Shaping an antibody Fv against a Streptomyces SHS2 domain-containing protein

The surface this antibody covers is a patch of strands and loops on an SHS2 domain-containing protein from Streptomyces. It offers arginines and aspartates, an accessible tryptophan, and backbone groups available for hydrogen bonding. Nothing here has been tested at the bench: structures and effects on binding are all computed.

The target sequence is: MTYAVADLGGGTTEVSVVADGVVQMTGYAGGGEASVGEFTPAQARELATALVRAADEAENLAPSEPVSVKAQDLRRGDVRDGDRSMTVDRVKVDEAISTAHVTWKSDAGRTWTQSYAMDTDIRLRRRGPQAAG

The starting antibody is: VH: DVQLQESGPSLVKPSQTLSLTCSVTGDSITNDDWSWIRKFPGNRLEYMGYVNKEGKTGYNPSLKSRISITRDTSKNQYYLDLNSVTTEDTATYYCANSTEFYWGQGTLVTVSA VL: DIVLTQSPATLSVTPGNSVSLSCRASQSVEDLLHWYQQKSHESPRLLIKFANTLDSGIPSRFSGSGSGTDFTLSINSVETEDFGMYFCQQIFDDPITFGGGTKLEIK

Computed backbone of the complex, before any changes:
């Protein structure tokens, strides 16, 4: 099975499993030449993570309006508007005590969990993608 | 009821590798970030590094790539290796988690000829 | 590295009196600062998380305040079991760092 993504220049990148334990990525330039990379499943997952992070960084270089959301409305991928990049990794709402337990993740990958009243306003630089739903 | 327990040698000779094990019970180590912290004589604390729940590591630059933190999810353990030790590495070593800030009881490691 | 400077280094107090311990960061750590107590031969014990939130089971005579660069741990009516070392810790930026500690001792 081949997965394909179009690029800005009209080229494509194709991704497929070509052998047991090998993921192949082929980039096609407009001149007809292709570049080929082969990856283990672990390396392919690392590449996917890097691409998501680069997309986030590219979006953060563009001007955007900060938004405030209630802690209960935070979702994975929300980026806090602060001096350091902090991204929501997980939210657990405990309605019995009116508390949102938010797990933050740093760019380095370290996490910690902080609790807020559900209606606490959290200033965000950018909203994460909506969960499929 | 997460519990952490350090184990390993109490005496290491200079230039050798200090190797410690943290055994975790009460939760899977894949559910949290896990760290090593040490306390020197004179009560100075130093954060050494971590392994996160995806298995990615981060290290204090002061350890100059002498440090390695690894884990074995099948044993629910994570490890510290500190290479090329000197007497300045004599300290009490603690393992800890990041979510609930539980610390192990600590193990004193003396580096002496 | 973010330097946390704790003062005073030693604080002598008669039980029943109140005290305040200072932690100052070399740059803003927002509210990502914790306070620990450590008694002789014990592991550090979390007291205050995120500058001002008491950890479960910690007596209410402990409180934390501050944000940014200046933080205070307050103990109302010190009890004999409160003597020991107190450390602040920032988790704002890597590497995580600790203050040099304040020793609380009987006067």
């Amino acid at each position: 099975m081949t997965y394909a993504v179009a690029d800005l220049g009209g080229g494509t990148t194709e991704v497929s499993v070509v052998a047991d334990g090998v993921v192949q990525m082929t980039g096609y330039a407009g001149g007809g030449e292709a570049s080929v990379g082969e990856f283990t499943p672990a390396q392919a997952r690392e590449l996917a993570t890097a691409l998501v992070r680069a997309a986030d960084e590219a979006e953060n270089l563009a001007p955007s309006e900060p938004v405030s959301v209630k802690a209960q409305d935070l979702r994975r991928g929300d980026v806090r508007d602060g001096d350091r990049s902090m991204t929501v990794d997980r939210v657990k709402v405990d309605e019995a005590i009116s508390t949102a337990h938010v797990t933050w993740k740093s760019d380095a990958g370290r996490t910690w969990t902080q609790s807020y009243a559900m209606d606490t306003d959290i200033r965000l630089r950018r909203r994460g993608p909506q969960a499929a739903g | 009821d997460v519990q952490l327990q350090e184990s390993g040698p109490s005496l290491v000779k200079p230039s050798q590798t200090l190797s410690l094990t943290c055994s975790v019970t009460g939760d899977s180590i894949t559910n949290d970030d896990w760290s090593w912290i040490r306390k020197f004589p004179g009560n100075r604390l130093e954060y050494m590094g971590y392994v996160n729940k995806e298995g990615k590591t981060g290290y204090n630059p002061s350890l100059k790539s002498r440090i390695s933190i690894t884990r074995d999810t099948s044993k629910n353990q994570y490890y510290l290796d500190l290479n090329s030790v000197t007497t300045e590495d004599t300290a009490t070593y603690y393992c800890a988690n990041s979510t609930e800030f539980y610390w192990g009881q600590g193990t004193l490691v003396t580096v002496s000829a | 590295d973010i330097v946390l400077t704790q003062s005073p280094a030693t604080l002598s107090v008669t039980p029943g009196n109140s005290v305040s311990l200072s932690c100052r960061a070399s740059q803003s750590v927002e509210d990502l600062l914790h306070w620990y107590q450590q008694k002789s031969h014990e592991s550090p014990r979390l007291l205050i998380k995120f500058a001002n939130t008491l950890d479960s089971g910690i007596p209410s005579r402990f409180s934390g305040s501050g944000s940014g660069t200046d933080f205070t741990l307050s103990i109302n009516s010190v009890e004999t079991e409160d003597f020991g070392m107190y450390f602040c810790q920032q988790i704002f930026d890597d590497p995580i760092t600790f203050g040099g500690g304040t020793k609380l001792e009987i006067k």

Numbering runs sequentially along each chain, without an antibody scheme. Binder residues always carry VH or VL, and all others belong to the target.

At the start, VH Y50, VH N52 and VH D33 hydrogen-bond to the backbone of target A108, G109 and T111, respectively. VL L32, VL F50 and VL I91 gather around W112, while VL D93 forms a salt bridge with R84 and VL D94 with R110. Each design is made from the best so far, called the reference, and compared with it.

Is the VL E30F design predicted to bind less well than the starting antibody? Yes, far less well. This CDR-L1 glutamate sits near the like charge of target D83, so removing it might seem helpful. Yet with phenylalanine the model finds no reliable binding arrangement, leaving no contacts to explain the loss. The start remains the reference.

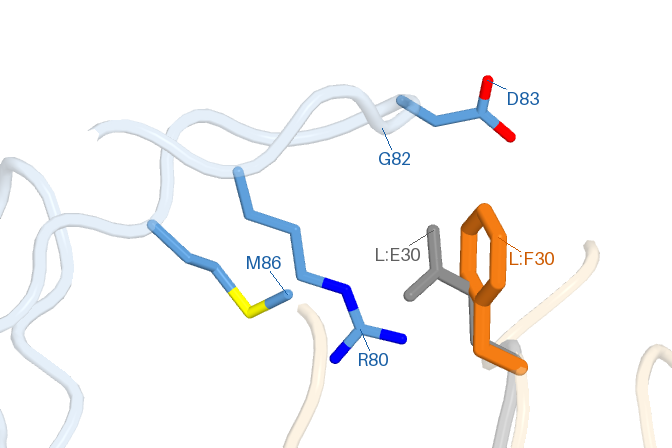
VL E30F is laid onto the earlier pose, with the old side chain gray, the new one orange, and target R80, G82, D83 and M86 blue. The close-ups each come from a single predicted structure, whose polar contacts are dashed; the description keeps to bonds found in a majority of the models.

What is your best estimate: do VH Y50F and VL F92W strengthen, weaken or preserve binding? They strengthen it, by this prediction. In CDR-H2, VH F50 gives up the hydrogen bond to A108 and rests against that residue as well as G109 and R110. In CDR-L3, VL W92 keeps the contact with R84 but leaves D83, and elsewhere VL E30 gains a salt bridge with R80. Closer nonpolar packing may help, though neither mutation can take sole credit. Both enter the reference.

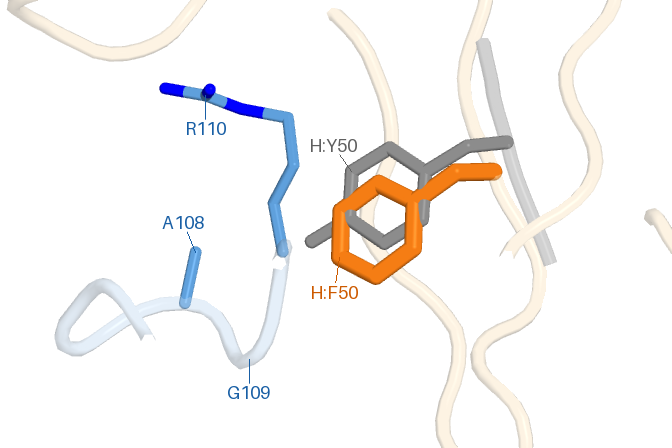
VH Y50F is shown beside target A108, G109 and R110.

Gain, loss or no change from VH F50K, VL F50S and VL D94W? A large predicted loss, with no trustworthy pose. The mutations remove the ring lying on A108 through R110, the CDR-L2 ring lying on W112 through Q114, and the salt bridge to R110. Lysine may also repel that arginine, but the effects cannot be separated.

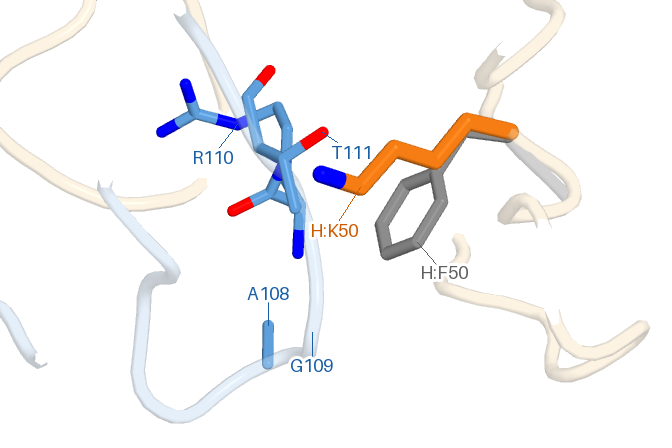
VH F50K is laid onto the earlier pose near target A108, G109, R110 and T111.

Does VH K53Y bind less well than the reference in the model? No, it binds better. The CDR-H2 lysine forms a salt bridge with D89 but also sits near the positive R90. Tyrosine hydrogen-bonds to D89 and lies against both D89 and T111, while VH E54 is no longer close to the like charge of D89. A neutral, polar ring plausibly suits this patch of mixed charges, and it is carried forward.

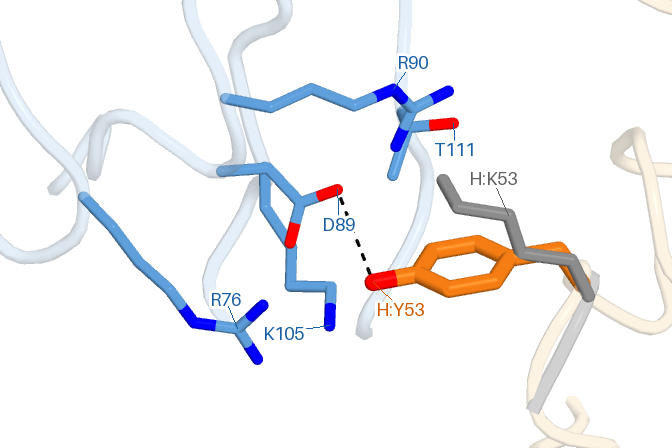
VH K53Y is shown with the old binder laid onto the new pose, among target R76, D89, R90, K105 and T111.

Would you expect VH D33Q, VL F50L and VL I91D to strengthen, weaken or preserve binding? They weaken it greatly, by this estimate, and the antibody cannot be placed with confidence. In the reference, VH D33 in CDR-H1 bonds to T111 and the other two residues touch W112. Disturbing those bonds, or putting a charge against the tryptophan, could be responsible.

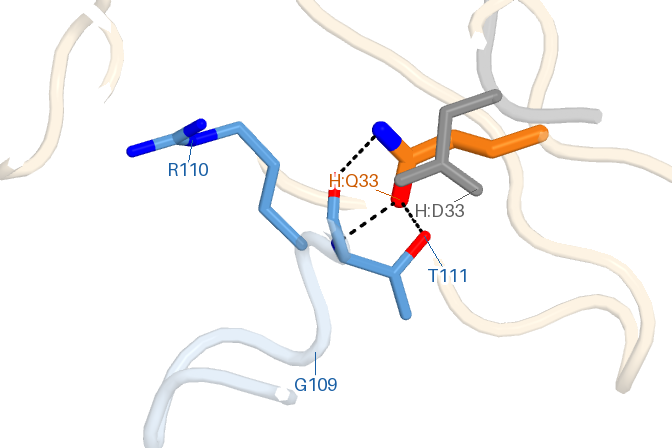
VH D33Q is shown with target G109, R110 and T111.

Is it gain, loss or no change with VH D33S, VL F50N and VL I91L? A large computed loss. The serine loses the hydrogen bonds to T111, and the asparagine only grazes T113 and Q114. The leucine keeps the backbone bond to R110, but neither new VL residue packs against W112. Polar anchoring and nonpolar cover erode together.

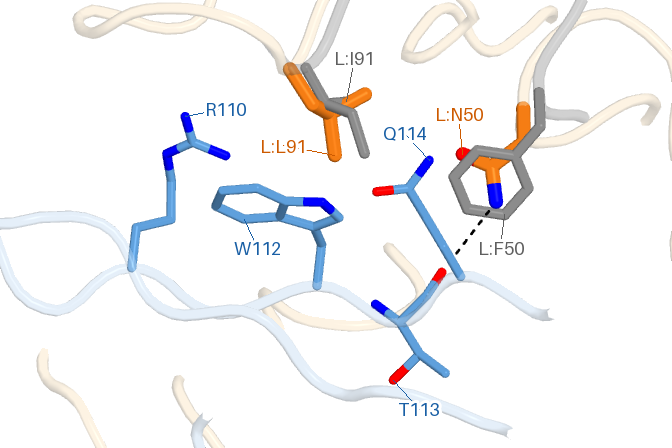
VL F50N and VL I91L are shown with target R110, W112, T113 and Q114.

Is the design with VH D33E and VL L32K expected to bind less well? Yes, less well. Glutamate preserves the bonds to T111 and adds contact with R110, while the CDR-L1 lysine touches W112 and M86. The cost may lie in their surroundings: VH F50 leaves A108, VL D94 loses a hydrogen bond to S106, and VL E30 comes near the like charge of D83.

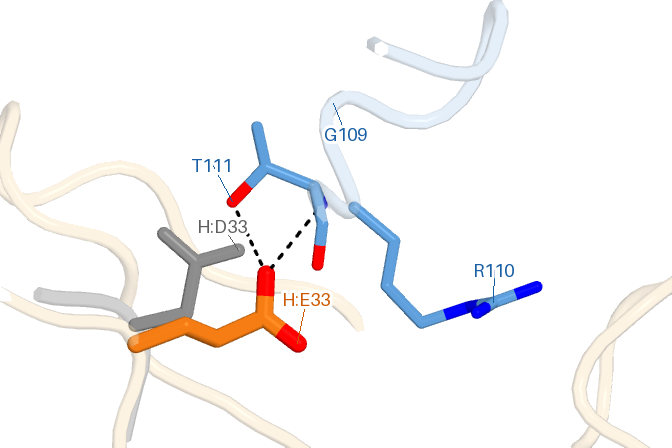
VH D33E is shown with target G109, R110 and T111.

Does VH D33Y, on its own, strengthen, weaken or preserve binding? It weakens it sharply in the prediction, and no convincing complex emerges. Aspartate bonds to both the backbone and side chain of T111, and a bulky ring probably cannot reproduce that close geometry. The aspartate stays.

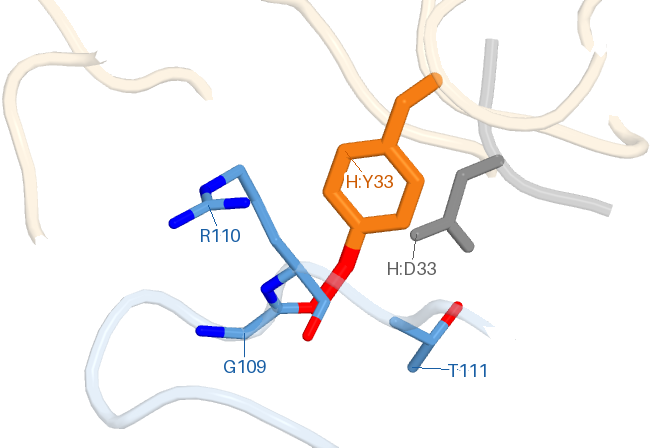
VH D33Y is shown with target G109, R110 and T111.

Gain, loss or no change from VL D93S and VL D94E? Essentially no predicted change. Serine gives up the salt bridge to R84, but the longer glutamate next door reaches both R84 and R110, keeps the bond to S106 and touches A108. One CDR-L3 acid appears to cover for the other. The reference stays as it is.

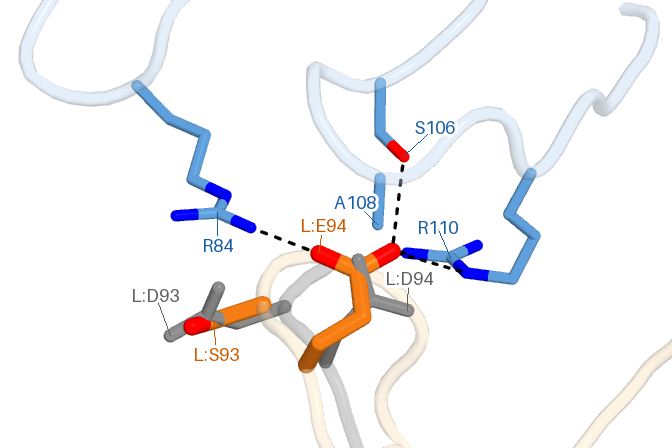
VL D93S and VL D94E are shown with target R84, S106, A108 and R110.

Do VH N52D and VL D93Y make the modelled binding poorer? Yes, much poorer. VH D52 loses the bond to the G109 backbone, perhaps because aspartate lacks asparagine's hydrogen-bond donor. Nearby, VH F50 parts from A108, VH Y53 stops packing against D89, and VH E54 loses its salt bridge with K105. VL Y93 trades the R84 salt bridge for a hydrogen bond to D83. Further new VL contacts with R80 and D83 apparently fail to compensate.

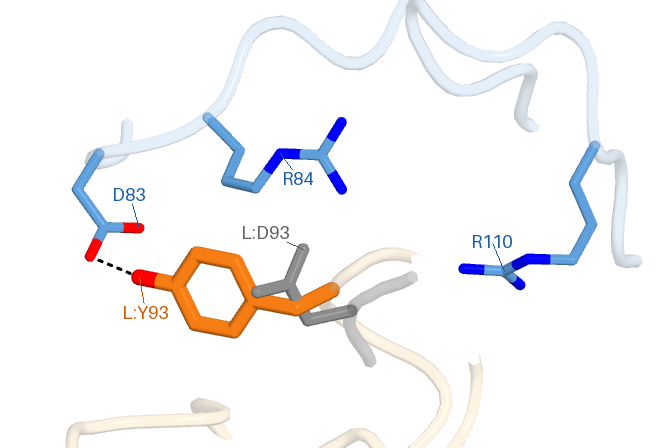
VL D93Y is shown with target D83, R84 and R110.

What would you estimate for VL I91T with VL I96Y: stronger, weaker or preserved binding? Weaker, by this estimate. The tyrosine still lies against R110, and VH Y47 now engages that arginine too. But VL T91 holds neither the backbone bond to R110 nor the contact with W112, and VL D94 lets go of S106. These CDR-L3 losses seem to outweigh the additions.

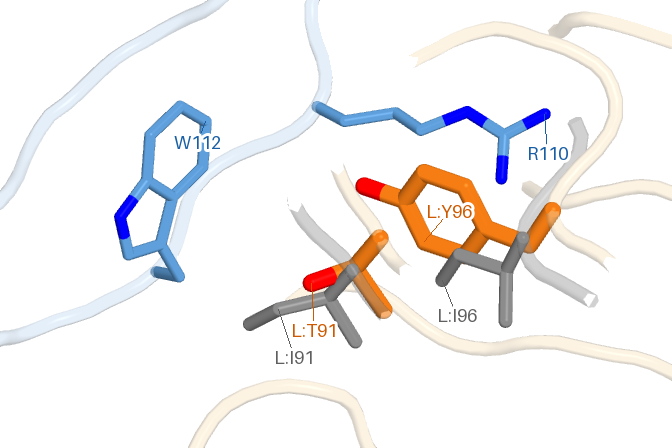
VL I91T and VL I96Y are shown with target R110 and W112.

Do VH F50Y and VL W92Y bring gain, loss or no change? About no change, as computed. VH Y50 regains its bond to A108 but packs less widely. VL Y92 keeps the tryptophan's contacts with R84 and M86 and adds a hydrogen bond to D83. Elsewhere VL Q27 bonds to R84, while VL D94 loses S106. The effects may cancel, and the pair is not adopted.

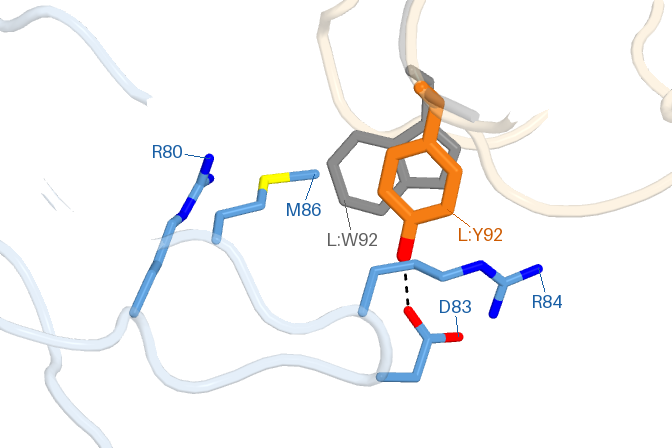
VL W92Y is shown with target R80, D83, R84 and M86.

Does the design with VH D33H and VL L32I bind less well than the reference? Yes, far less well in the model. Histidine touches R110 and keeps the bond to the T111 backbone, but loses the one to its side chain. Isoleucine, which branches closer to the backbone than leucine, only brushes W112. Neighbouring contacts with A108, D89 and Q114 also lapse, suggesting a wider disturbance of the fit.

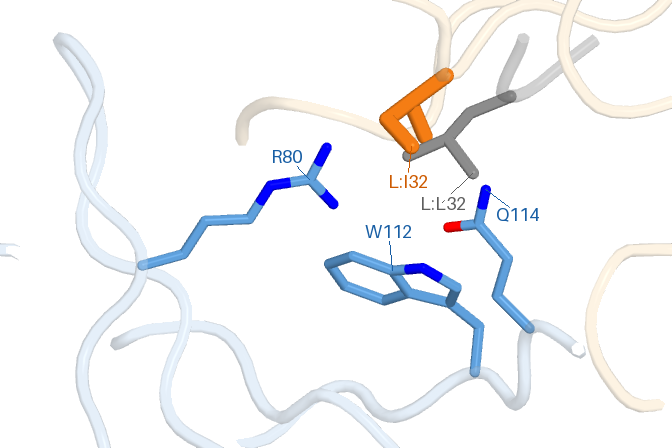
VL L32I is shown with target R80, W112 and Q114.

Will VH G58Y, VH S98T and VL W92Y strengthen, weaken or preserve binding? They are predicted to strengthen it. In CDR-H2, VH Y58 reaches A108, where glycine makes no lasting contact. In CDR-H3, VH T98 only skims T111, like the serine before it. VL Y92 again bonds to D83, VL Q27 bonds to R84, and VL D94 settles against A108. Added cover around A108 is a plausible cause, though no mutation is isolated. All three join the reference.

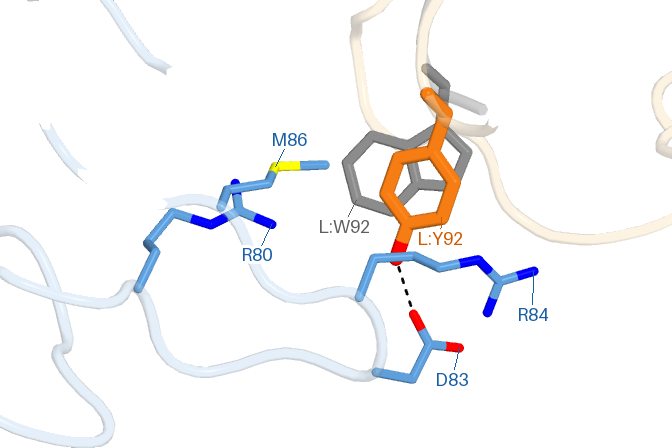
VL W92Y is shown in this design among target R80, D83, R84 and M86.

Gain, loss or no change from VL E30D and VL I96V? No appreciable change is predicted. The shorter acid loses the salt bridge to R80, valine still rests on R110, and VL L32 loses contact with Q114. The R80 bridge therefore seems to contribute little. Neither mutation is kept.

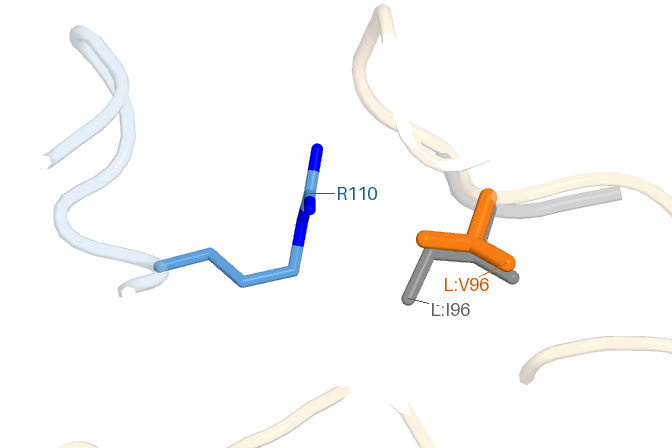
VL I96V is shown beside target R110.

The best design overall carries VH Y50F, VH K53Y, VH G58Y, VH S98T and VL F92Y. It is predicted to bind far better than the start, with a confidently modelled interface.

Its sequence is: VH: DVQLQESGPSLVKPSQTLSLTCSVTGDSITNDDWSWIRKFPGNRLEYMGFVNYEGKTYYNPSLKSRISITRDTSKNQYYLDLNSVTTEDTATYYCANTTEFYWGQGTLVTVSA VL: DIVLTQSPATLSVTPGNSVSLSCRASQSVEDLLHWYQQKSHESPRLLIKFANTLDSGIPSRFSGSGSGTDFTLSINSVETEDFGMYFCQQIYDDPITFGGGTKLEIK

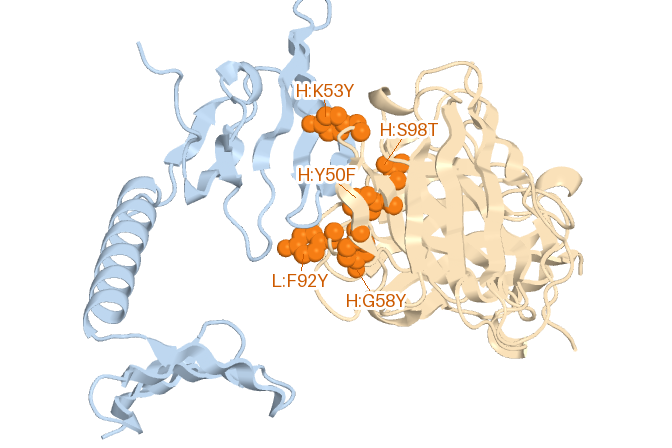
The final complex has the target in pale blue and the binder in pale orange, with side chains that differ from the start as orange spheres.

So what does this target want? The predictions favor short polar side chains along its exposed backbone, with VH D33 at T111 and VH N52 at G109. They favor aromatic rings around that stretch: VH F50 and VH Y58 over A108, and VH Y53 by D89, the only gain traced to a single mutation. The favored designs keep VL L32, VL F50 and VL I91 as nonpolar cover for W112, a ring at VL position 92 against R84, and CDR-L3 acids within reach of R84 and R110.

There appears to be room to rearrange those acids or shorten VL E30 and VL I96. The predictions argue against phenylalanine at VL position 30, against replacing VH D33, and against disturbing the residues around W112, although the evidence on W112 comes entirely from combined mutations.